Biochemist: This site mixes exposed hydrophobic side chains with charged groups and loop backbone. How does a binder cover the greasy parts without leaving polar atoms unpaired? The target is an orange carotenoid-binding domain-containing protein from the Terrabacteria group, possibly just one domain, and the design is a 78-residue minibinder.

Target: MTFTSDSASTRFSQAFGIQTGDAVASTITVFQALSIDDQLAVLWYAYTEMGRSITPAATGAARLQLAEGLLNQIKQMSHAEQLQVMRDLAAKNNTQVSRSYGILSNNTKLAFWYELSELMVKGFVVPVPTDYKISRDGSQVLEALKGLDFGQQITVLRKVVADMGVDPLAD

Starting design: NEVKELKKKIKDLKKNFKKTMKNMIKTLKELLKDIDDEDNREEAEELIEFMALFKVFYRRRYRRLKRELAEAEAKEAQ

Computed backbone of the complex, before any changes:
Amino acid sequence: MTFTSDSASTRFSQAFGIQTGDAVASTITVFQALSIDDQLAVLWYAYTEMGRSITPAATGAARLQLAEGLLNQIKQMSHAEQLQVMRDLAAKNNTQVSRSYGILSNNTKLAFWYELSELMVKGFVVPVPTDYKISRDGSQVLEALKGLDFGQQITVLRKVVADMGVDPLAD
Amino acid sequence: NEVKELKKKIKDLKKNFKKTMKNMIKTLKELLKDIDDEDNREEAEELIEFMALFKVFYRRRYRRLKRELAEAEAKEAQ
């Protein structure tokens, strides 16, 4: 019964039935084939397309607060360490931070990346350099995201960050 | 025209947000009909949390588009 959580999440996916068409699935597939650094750049550029938080009206959900501990840990690191953490998350390297991230709910993982992007803007976390040269494939993922509607865009982002990190409880 | 395109993007964003929220509310109602099922209860809790996040992301996108529209309108009025 290792996949009970999969059947529970199926109805959540049905709420986005219109949102999860072939375009969503193909965008996720191409994103996951990008180099790790291109994946991080796409997440950052997708954040800037969705707008930046001014002062968050936090949702108040207790699970969303779990990301704060991990974010605070990352803020204390050097920029080189922060970059390595982000790479480890995307590459699924089995590190302490990747396991701490991996036990978060999918909603908390999405919130984590939004708040991390805020920290990058504020200078507490290393930002994507303005002269970073994203690959042609990375640019195509960004264009595919722009072609999706708002709900589809959030669905893609939630799915790709849910796959990051290492879930120590998975088989 | 930039102003016209931004007005359309805002209109489409609002329409898609309302449709998506309506669909999520419908799904939540179906889950709540059998709340004694533990899987339904867990999925309903996750869906409620996501709906709150989805509203936050919507407001951020809406604010960005409104700022861009105001800038584009000012540029045309110069």
């Amino acid at each position: 019964m290792t996949f009970t959580s999969d059947s529970a999440s199926t109805r959540f996916s049905q709420a986005f039935g219109i949102q999860t068409g072939d375009a969503v699935a193909s965008t996720i597939t191409v994103f996951q084939a990008l180099s790790i650094d291109d994946q991080l750049a796409v997440l950052w550029y997708a954040y800037t397309e969705m707008g930046r938080s001014i002062t968050p009206a936090a949702t108040g959900a207790a699970r969303l607060q779990l990301a704060e501990g991990l974010l605070n840990q990352i803020k204390q690191m050097s920029h080189a360490e922060q970059l390595q953490v982000m790479r480890d998350l995307a590459a699924k390297n089995n590190t302490q931070v990747s396991r701490s991230y991996g036990i978060l709910s999918n909603n908390t993982k999405l919130a984590f990346w939004y708040e991390l992007s805020e920290l990058m803007v504020k200078g507490f976390v290393v930002p994507v350099p303005t002269d970073y040269k994203i690959s042609r494939d990375g640019s195509q993922v960004l264009e595919a995201l722009k072609g999706l509607d708002f709900g589809q865009q959030i669905t893609v982002l939630r799915k790709v960050v849910a796959d990051m990190g290492v879930d120590p409880l998975a088989d | 025209n930039e102003v016209k395109e931004l007005k359309k993007k805002i209109k489409d964003l609002k329409k898609n947000f309302k449709k998506t929220m309506k669909n999520m509310i419908k799904t939540l109602k179906e889950l709540l009909k059998d709340i004694d099922d533990e899987d339904n209860r867990e999925e309903a809790e996750e869906l409620i949390e996501f709906m709150a996040l989805f509203k936050v992301f919507y407001r951020r996108r809406y604010r960005r588009l409104k700022r861009e529209l105001a800038e584009a309108e000012a540029k045309e009025a110069q």

Structural biologist: The structures and effects on binding are all computed estimates, untested by experiment. Each trial makes replacements in the parent, meaning the best binder so far.

Biochemist: Take Arg61→Lys. The arginine touches target Met50 and Phe150, pairs backbones with Met50 and hydrogen-bonds to Gln153. What's the likely effect?

Structural biologist: No real change in binding is predicted, so the parent stays. Lysine loses the Gln153 bond but keeps the rest, suggesting that bond is dispensable.

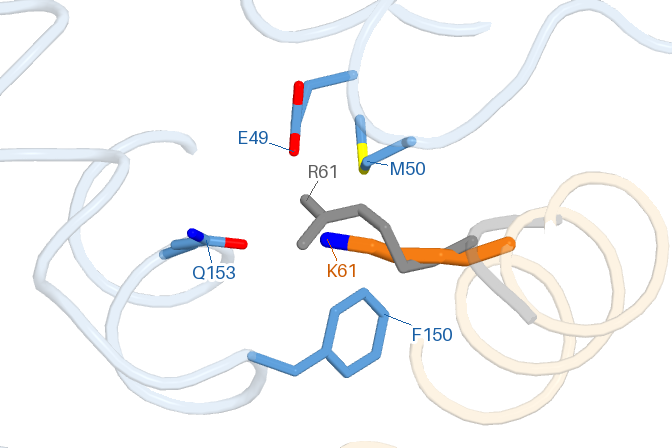
Arg61→Lys, with the old side chain gray, the new one orange, and target Met50, Phe150 and Gln153 blue. Only one of the repeated predictions is pictured each time, with dashes for its possible hydrogen bonds; the text follows the consensus of the predictions, so the two can differ.

Biochemist: Binder Glu46 touches target Phe12, forms a salt bridge with Arg158 and bonds through its backbone to Asn107. Is Glu46→Tyr an improvement?

Structural biologist: No, it's a predicted step backward. Tyrosine rests against target Phe12 and Ser105 but loses both polar links, which the ring's packing apparently cannot repay.

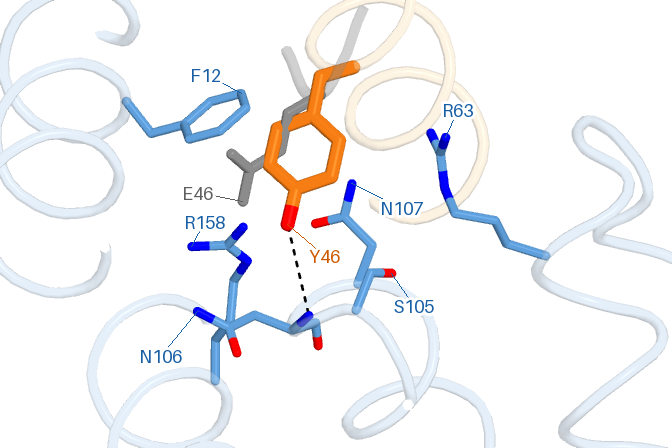
Glu46→Tyr beside target Phe12, Ser105, Asn107 and Arg158.

Biochemist: Binder Asn23 grazes target Ala15, while Phe50 sits among target Phe12, Phe16, Asn107, Ile154 and Arg158. What does Asn23→Gln + Phe50→Met do to affinity?

Structural biologist: Predicted affinity holds steady, and the parent stays. Glutamine reaches target Gln19, and methionine meets Phe16, Asn107 and Leu110. A long, flexible hydrophobe may substitute for the ring, though the glutamine could be masking a cost.

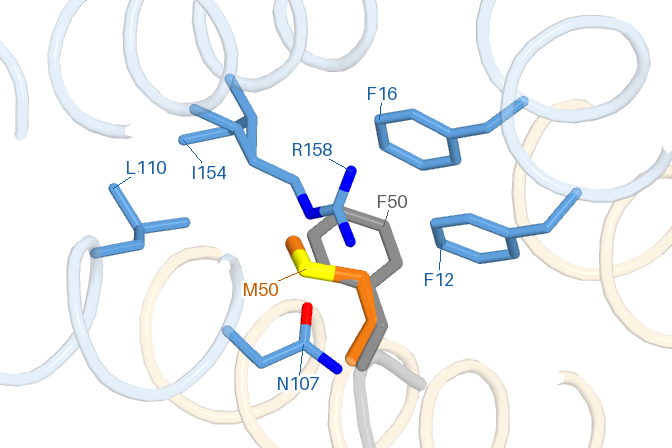
Phe50→Met among target Phe12, Phe16, Asn107 and Leu110.

Biochemist: Binder Leu13 touches target Phe150, and Phe57 nestles against target Leu110, Tyr114, Phe150 and Ile154. Briefly, how does Leu13→Tyr + Phe57→Val change binding?

Structural biologist: It sharply erodes predicted binding, and no reliable bound arrangement emerges. Tyrosine might crowd Phe150 or valine might leave a cavity, but this trial cannot separate them.

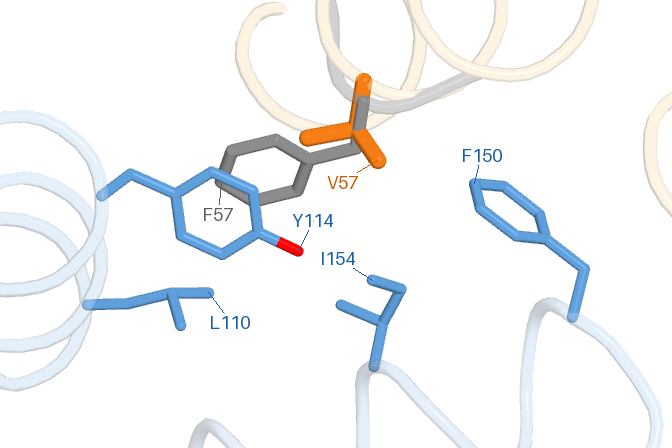
Phe57→Val, overlaid on the parent's pose, with target Leu110, Tyr114, Phe150 and Ile154.

Biochemist: Could Glu46→Tyr + Phe57→Ala boost predicted binding? Those positions supply the bridge to target Arg158 and the ring against target Tyr114 and its neighbors.

Structural biologist: No, it is predicted to reduce binding greatly, leaving the binder's placement uncertain. The tyrosine alone is less damaging, so removing the ring probably adds to the harm.

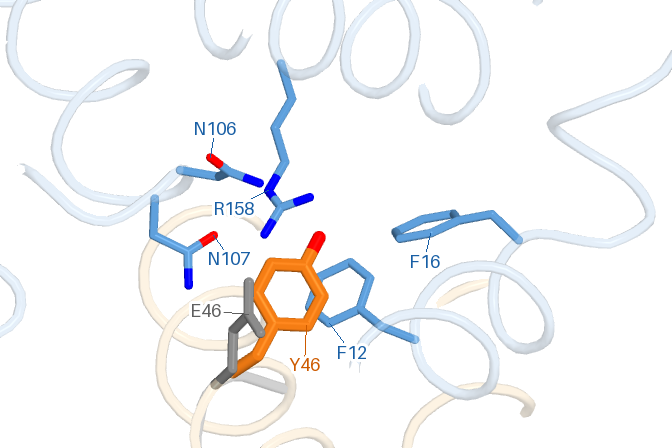
Glu46→Tyr, overlaid on the parent's pose, with target Phe12, Asn107 and Arg158.

Biochemist: What's the likely effect of Phe50→Val, replacing the ring that lies against target Phe12, Phe16 and Ile154?

Structural biologist: A large loss in predicted binding, with no dependable complex to inspect. Since the methionine variant is tolerated, I infer that reach matters. Valine is short, and its branching also suits helices less well.

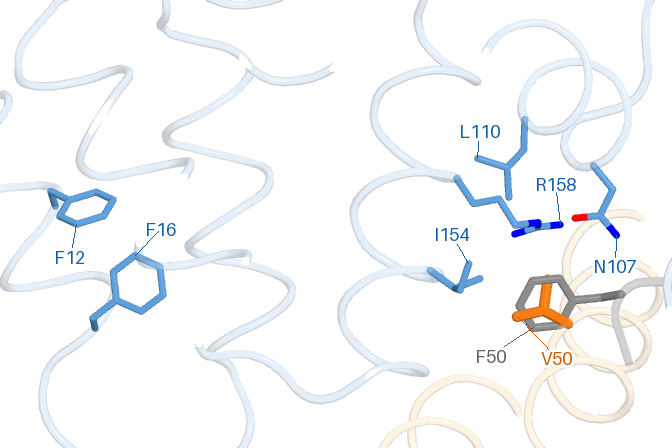
Phe50→Val among target Phe12, Phe16, Leu110 and Ile154.

Biochemist: Binder Glu43 lies against target Arg11. Does Glu43→Lys improve on the parent?

Structural biologist: Yes, it's a predicted improvement and becomes the parent. Lysine lies against target Phe12 instead, while binder Phe50 loses contact with Asn107. Lysine's hydrocarbon stem may cover the aromatic surface while its charge stays in water.

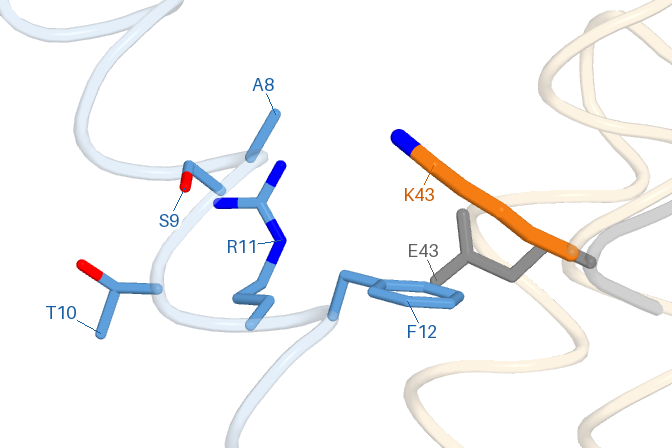
Glu43→Lys near target Ser9, Arg11 and Phe12.

Biochemist: With that lysine on target Phe12, and binder Leu53 against target Asn107 and Leu110, what does Lys43→Glu + Leu53→Gln do to affinity?

Structural biologist: It lowers predicted affinity steeply. Glutamate touches target Ala8 and Phe12 and bonds to Ser9's backbone, while glutamine bonds to Asn107's backbone but leaves Leu110. Losing hydrophobic cover probably hurts, but the pair also undoes the previous gain, so neither takes sole blame.

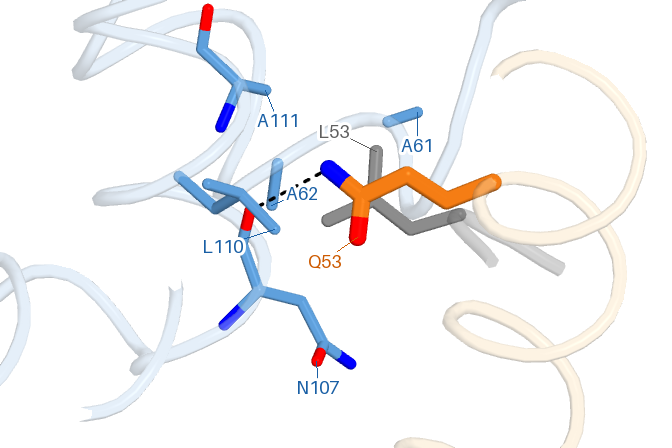
Leu53→Gln beside target Asn107, Leu110 and Ala111.

Biochemist: How does Glu46→Asp change binding, given the glutamate's links to target Asn107 and Arg158?

Structural biologist: It leaves predicted binding as is, so glutamate stays. Aspartate keeps both links and adds a hydrogen bond to Asn107, while binder Thr27 loses target Ala15. Charge seems to matter more here than exact length.

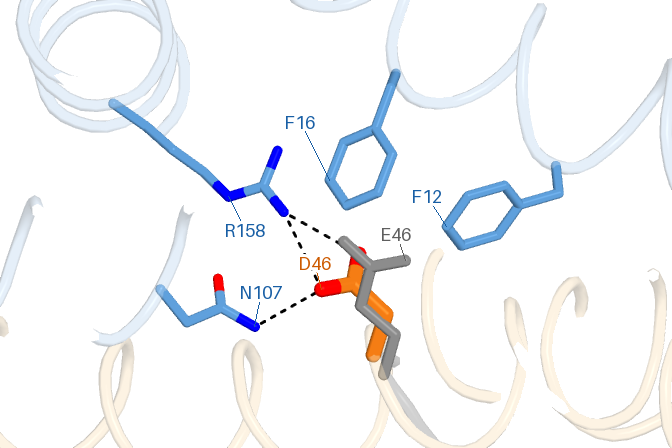
Glu46→Asp with target Asn107 and Arg158.

Biochemist: Could Glu46→Trp, at that same partner of target Asn107 and Arg158, strengthen modeled binding?

Structural biologist: No, it is expected to weaken binding severely, and no trustworthy pose results. Like tyrosine, tryptophan cannot form the salt bridge, and its greater bulk may be harder to accommodate.

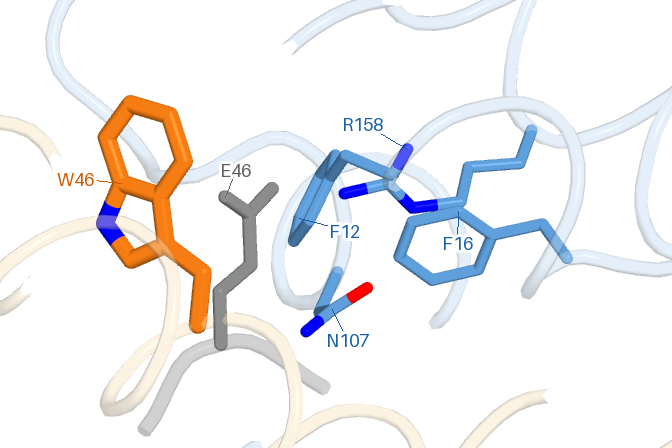
Glu46→Trp beside target Phe12, Phe16, Asn107 and Arg158.

Biochemist: Binder Phe57 still contacts target Leu110, Tyr114, Phe150 and Ile154. What should we expect from Phe57→Gln?

Structural biologist: A large loss in computed binding. Glutamine hydrogen-bonds to Tyr114 and keeps the other neighbors except Leu110, while binder Arg64 loses its bond to target Thr48. An amide is costly to strip of water, and the new bond probably cannot compensate.

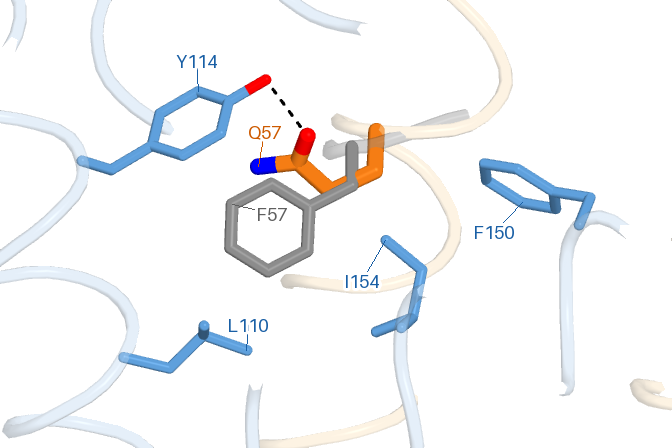
Phe57→Gln among target Leu110, Tyr114, Phe150 and Ile154.

Biochemist: Is Phe57→Val, in that same hydrophobic patch, better than the parent?

Structural biologist: No, it's predicted to be a big step backward. Valine touches target Tyr114 and Phe150 but misses Leu110 and Ile154, and binder Arg60 and Arg64 lose hydrogen bonds. The position seems to need size as well as hydrophobicity. This replacement could also suffice to explain the earlier loss alongside Leu13→Tyr.

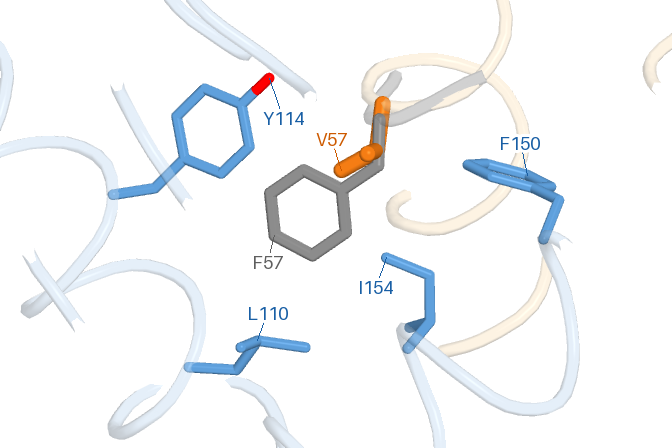
Phe57→Val with target Leu110, Tyr114, Phe150 and Ile154.

Biochemist: Binder Arg61 lies across target Met50 and Phe150 and bonds to Gln153. What does Arg61→Gln do to affinity?

Structural biologist: It lowers predicted affinity. The packing survives, but the Gln153 bond goes. Lysine loses that bond without penalty, so positive charge or a longer stem is the likelier requirement, perhaps because target Glu49 is nearby.

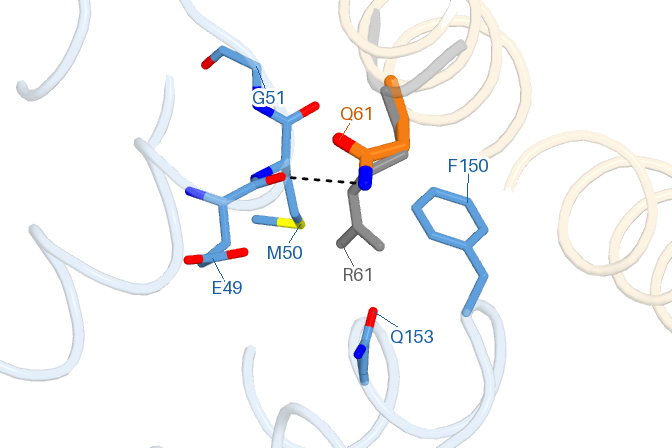
Arg61→Gln near target Glu49, Met50, Phe150 and Gln153.

Biochemist: The binder's own Glu49 hydrogen-bonds to target Asn107, while its Arg67 makes no lasting contact. How does Glu49→Val + Arg67→Leu change binding?

Structural biologist: It erodes modeled binding. Valine touches Asn107 without the hydrogen bond, and leucine finds no regular partner. The lost bond is a plausible cause, though neither replacement is isolated.

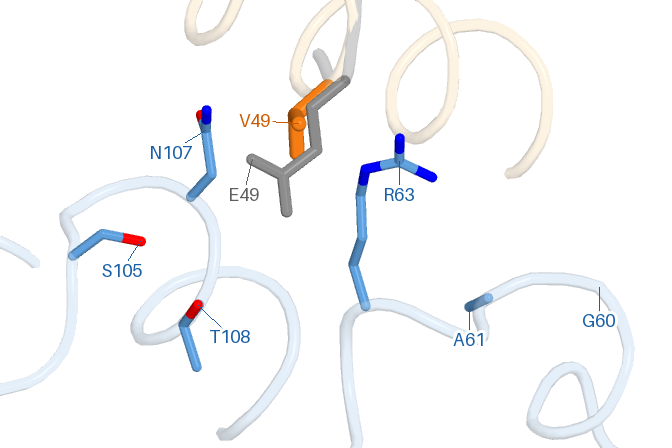
Binder Glu49→Val beside target Ala61, Arg63 and Asn107.

Biochemist: Binder Val56 only brushes target Thr59. Could Val56→His boost predicted binding?

Structural biologist: Yes, a gain is predicted, and it joins Lys43 in the new parent. Histidine just skims target Tyr114, and binder Phe57 picks up target Met50. Such small changes don't clearly explain the gain.

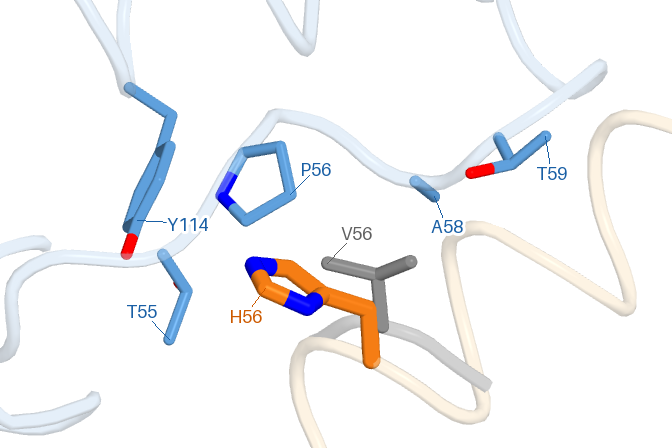
Val56→His near target Thr59 and Tyr114.

Biochemist: Binder Ala52 has no persistent target contact. What's the likely effect of Ala52→Pro?

Structural biologist: An expected loss in binding. Proline doesn't engage the target either, but contacts shift elsewhere: binder Lys43 leaves target Phe12 and binder Phe57 leaves Met50, while binder Thr20 gains Phe16. Proline lacks the backbone hydrogen a helix needs, so it probably distorts the binder's second helix.

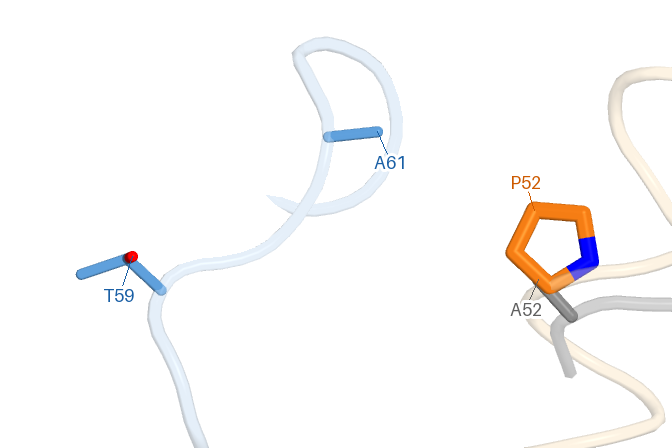
Ala52→Pro with target Thr59 and Ala61.

Biochemist: Binder Glu46 bridges to target Arg158, and Arg61 now engages target Glu49, Met50, Phe150 and Gln153. Is Glu46→Met + Arg61→Met an improvement?

Structural biologist: No, it's a major predicted setback, without a credible docked structure. Their shares are unknown, but removing both charges fits the earlier losses with neutral residues at each position.

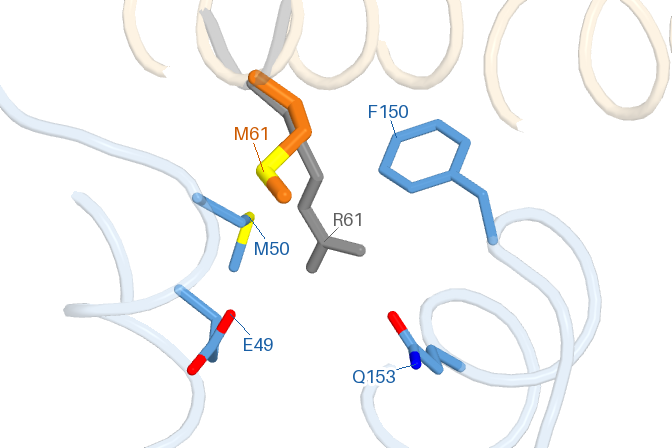
Arg61→Met, overlaid on the parent's pose, with target Glu49, Met50, Phe150 and Gln153.

Biochemist: Binder Tyr58 touches target Phe150. Binder Arg60 lies along target Arg52, Ser53 and Tyr114, hydrogen-bonds to Tyr114 and Gly51's backbone, and forms a salt bridge with Glu118. What does Tyr58→Ala + Arg60→Asn do to affinity?

Structural biologist: It raises predicted affinity, and both are kept. Alanine still touches Phe150, and asparagine retains the Ser53 contact and Tyr114 bond. Binder Met24 gains target Phe16, while binder Lys43 leaves Ser9. Smaller side chains may let the helices settle better despite the lost salt bridge, but neither replacement can be credited alone.

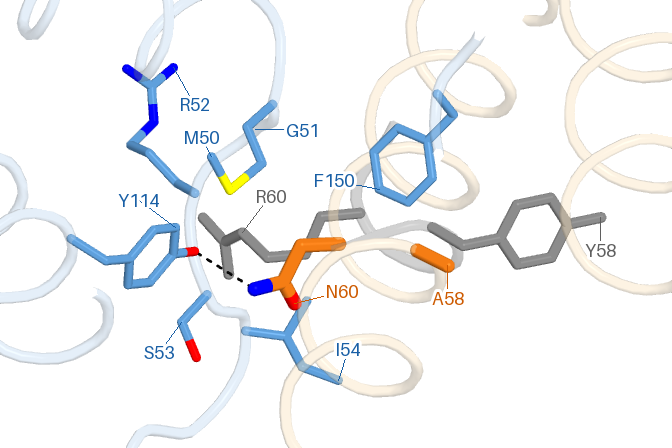
Tyr58→Ala + Arg60→Asn with target Ser53, Tyr114 and Phe150.

Biochemist: Which design comes out best overall?

Structural biologist: The one carrying Glu43→Lys + Val56→His + Tyr58→Ala + Arg60→Asn. Its predicted binding is far better than the starting design's, and its interface is modeled with confidence.

Final design: NEVKELKKKIKDLKKNFKKTMKNMIKTLKELLKDIDDEDNREKAEELIEFMALFKHFARNRYRRLKRELAEAEAKEAQ

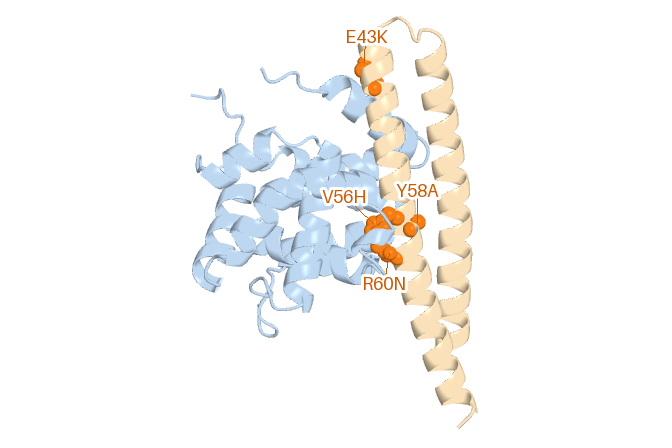
The whole final complex, with the target pale blue, the binder pale orange and side chains that differ from the start as orange spheres.

Biochemist: So what does this target want from a binder?

Structural biologist: The predictions favor a helix with a hydrophobic center and charged flanks. Binder Phe50, Leu53, Phe54 and Phe57 cover the surface around target Phe16, Leu110, Tyr114, Phe150 and Ile154. Position 57 does best with its large ring, and position 50 seems to need a hydrophobe with reach. The first helix adds Leu13, Asn16 and Met24, though these, like Leu53 and Phe54, are never varied alone.

On the flanks, the predictions favor an acid at binder position 46, facing target Arg158, and arginine or lysine at 61, beside target Met50. Binder Arg64 adds a salt bridge to target Glu49. They also favor lysine at 43, histidine at 56, and alanine at 58 together with asparagine at 60.

They argue against valine at 50 or 57, glutamine at 57 or 61, aromatic rings at 46, and proline within the binding helix. An added hydrogen bond is not expected to make up for lost packing in the hydrophobic center.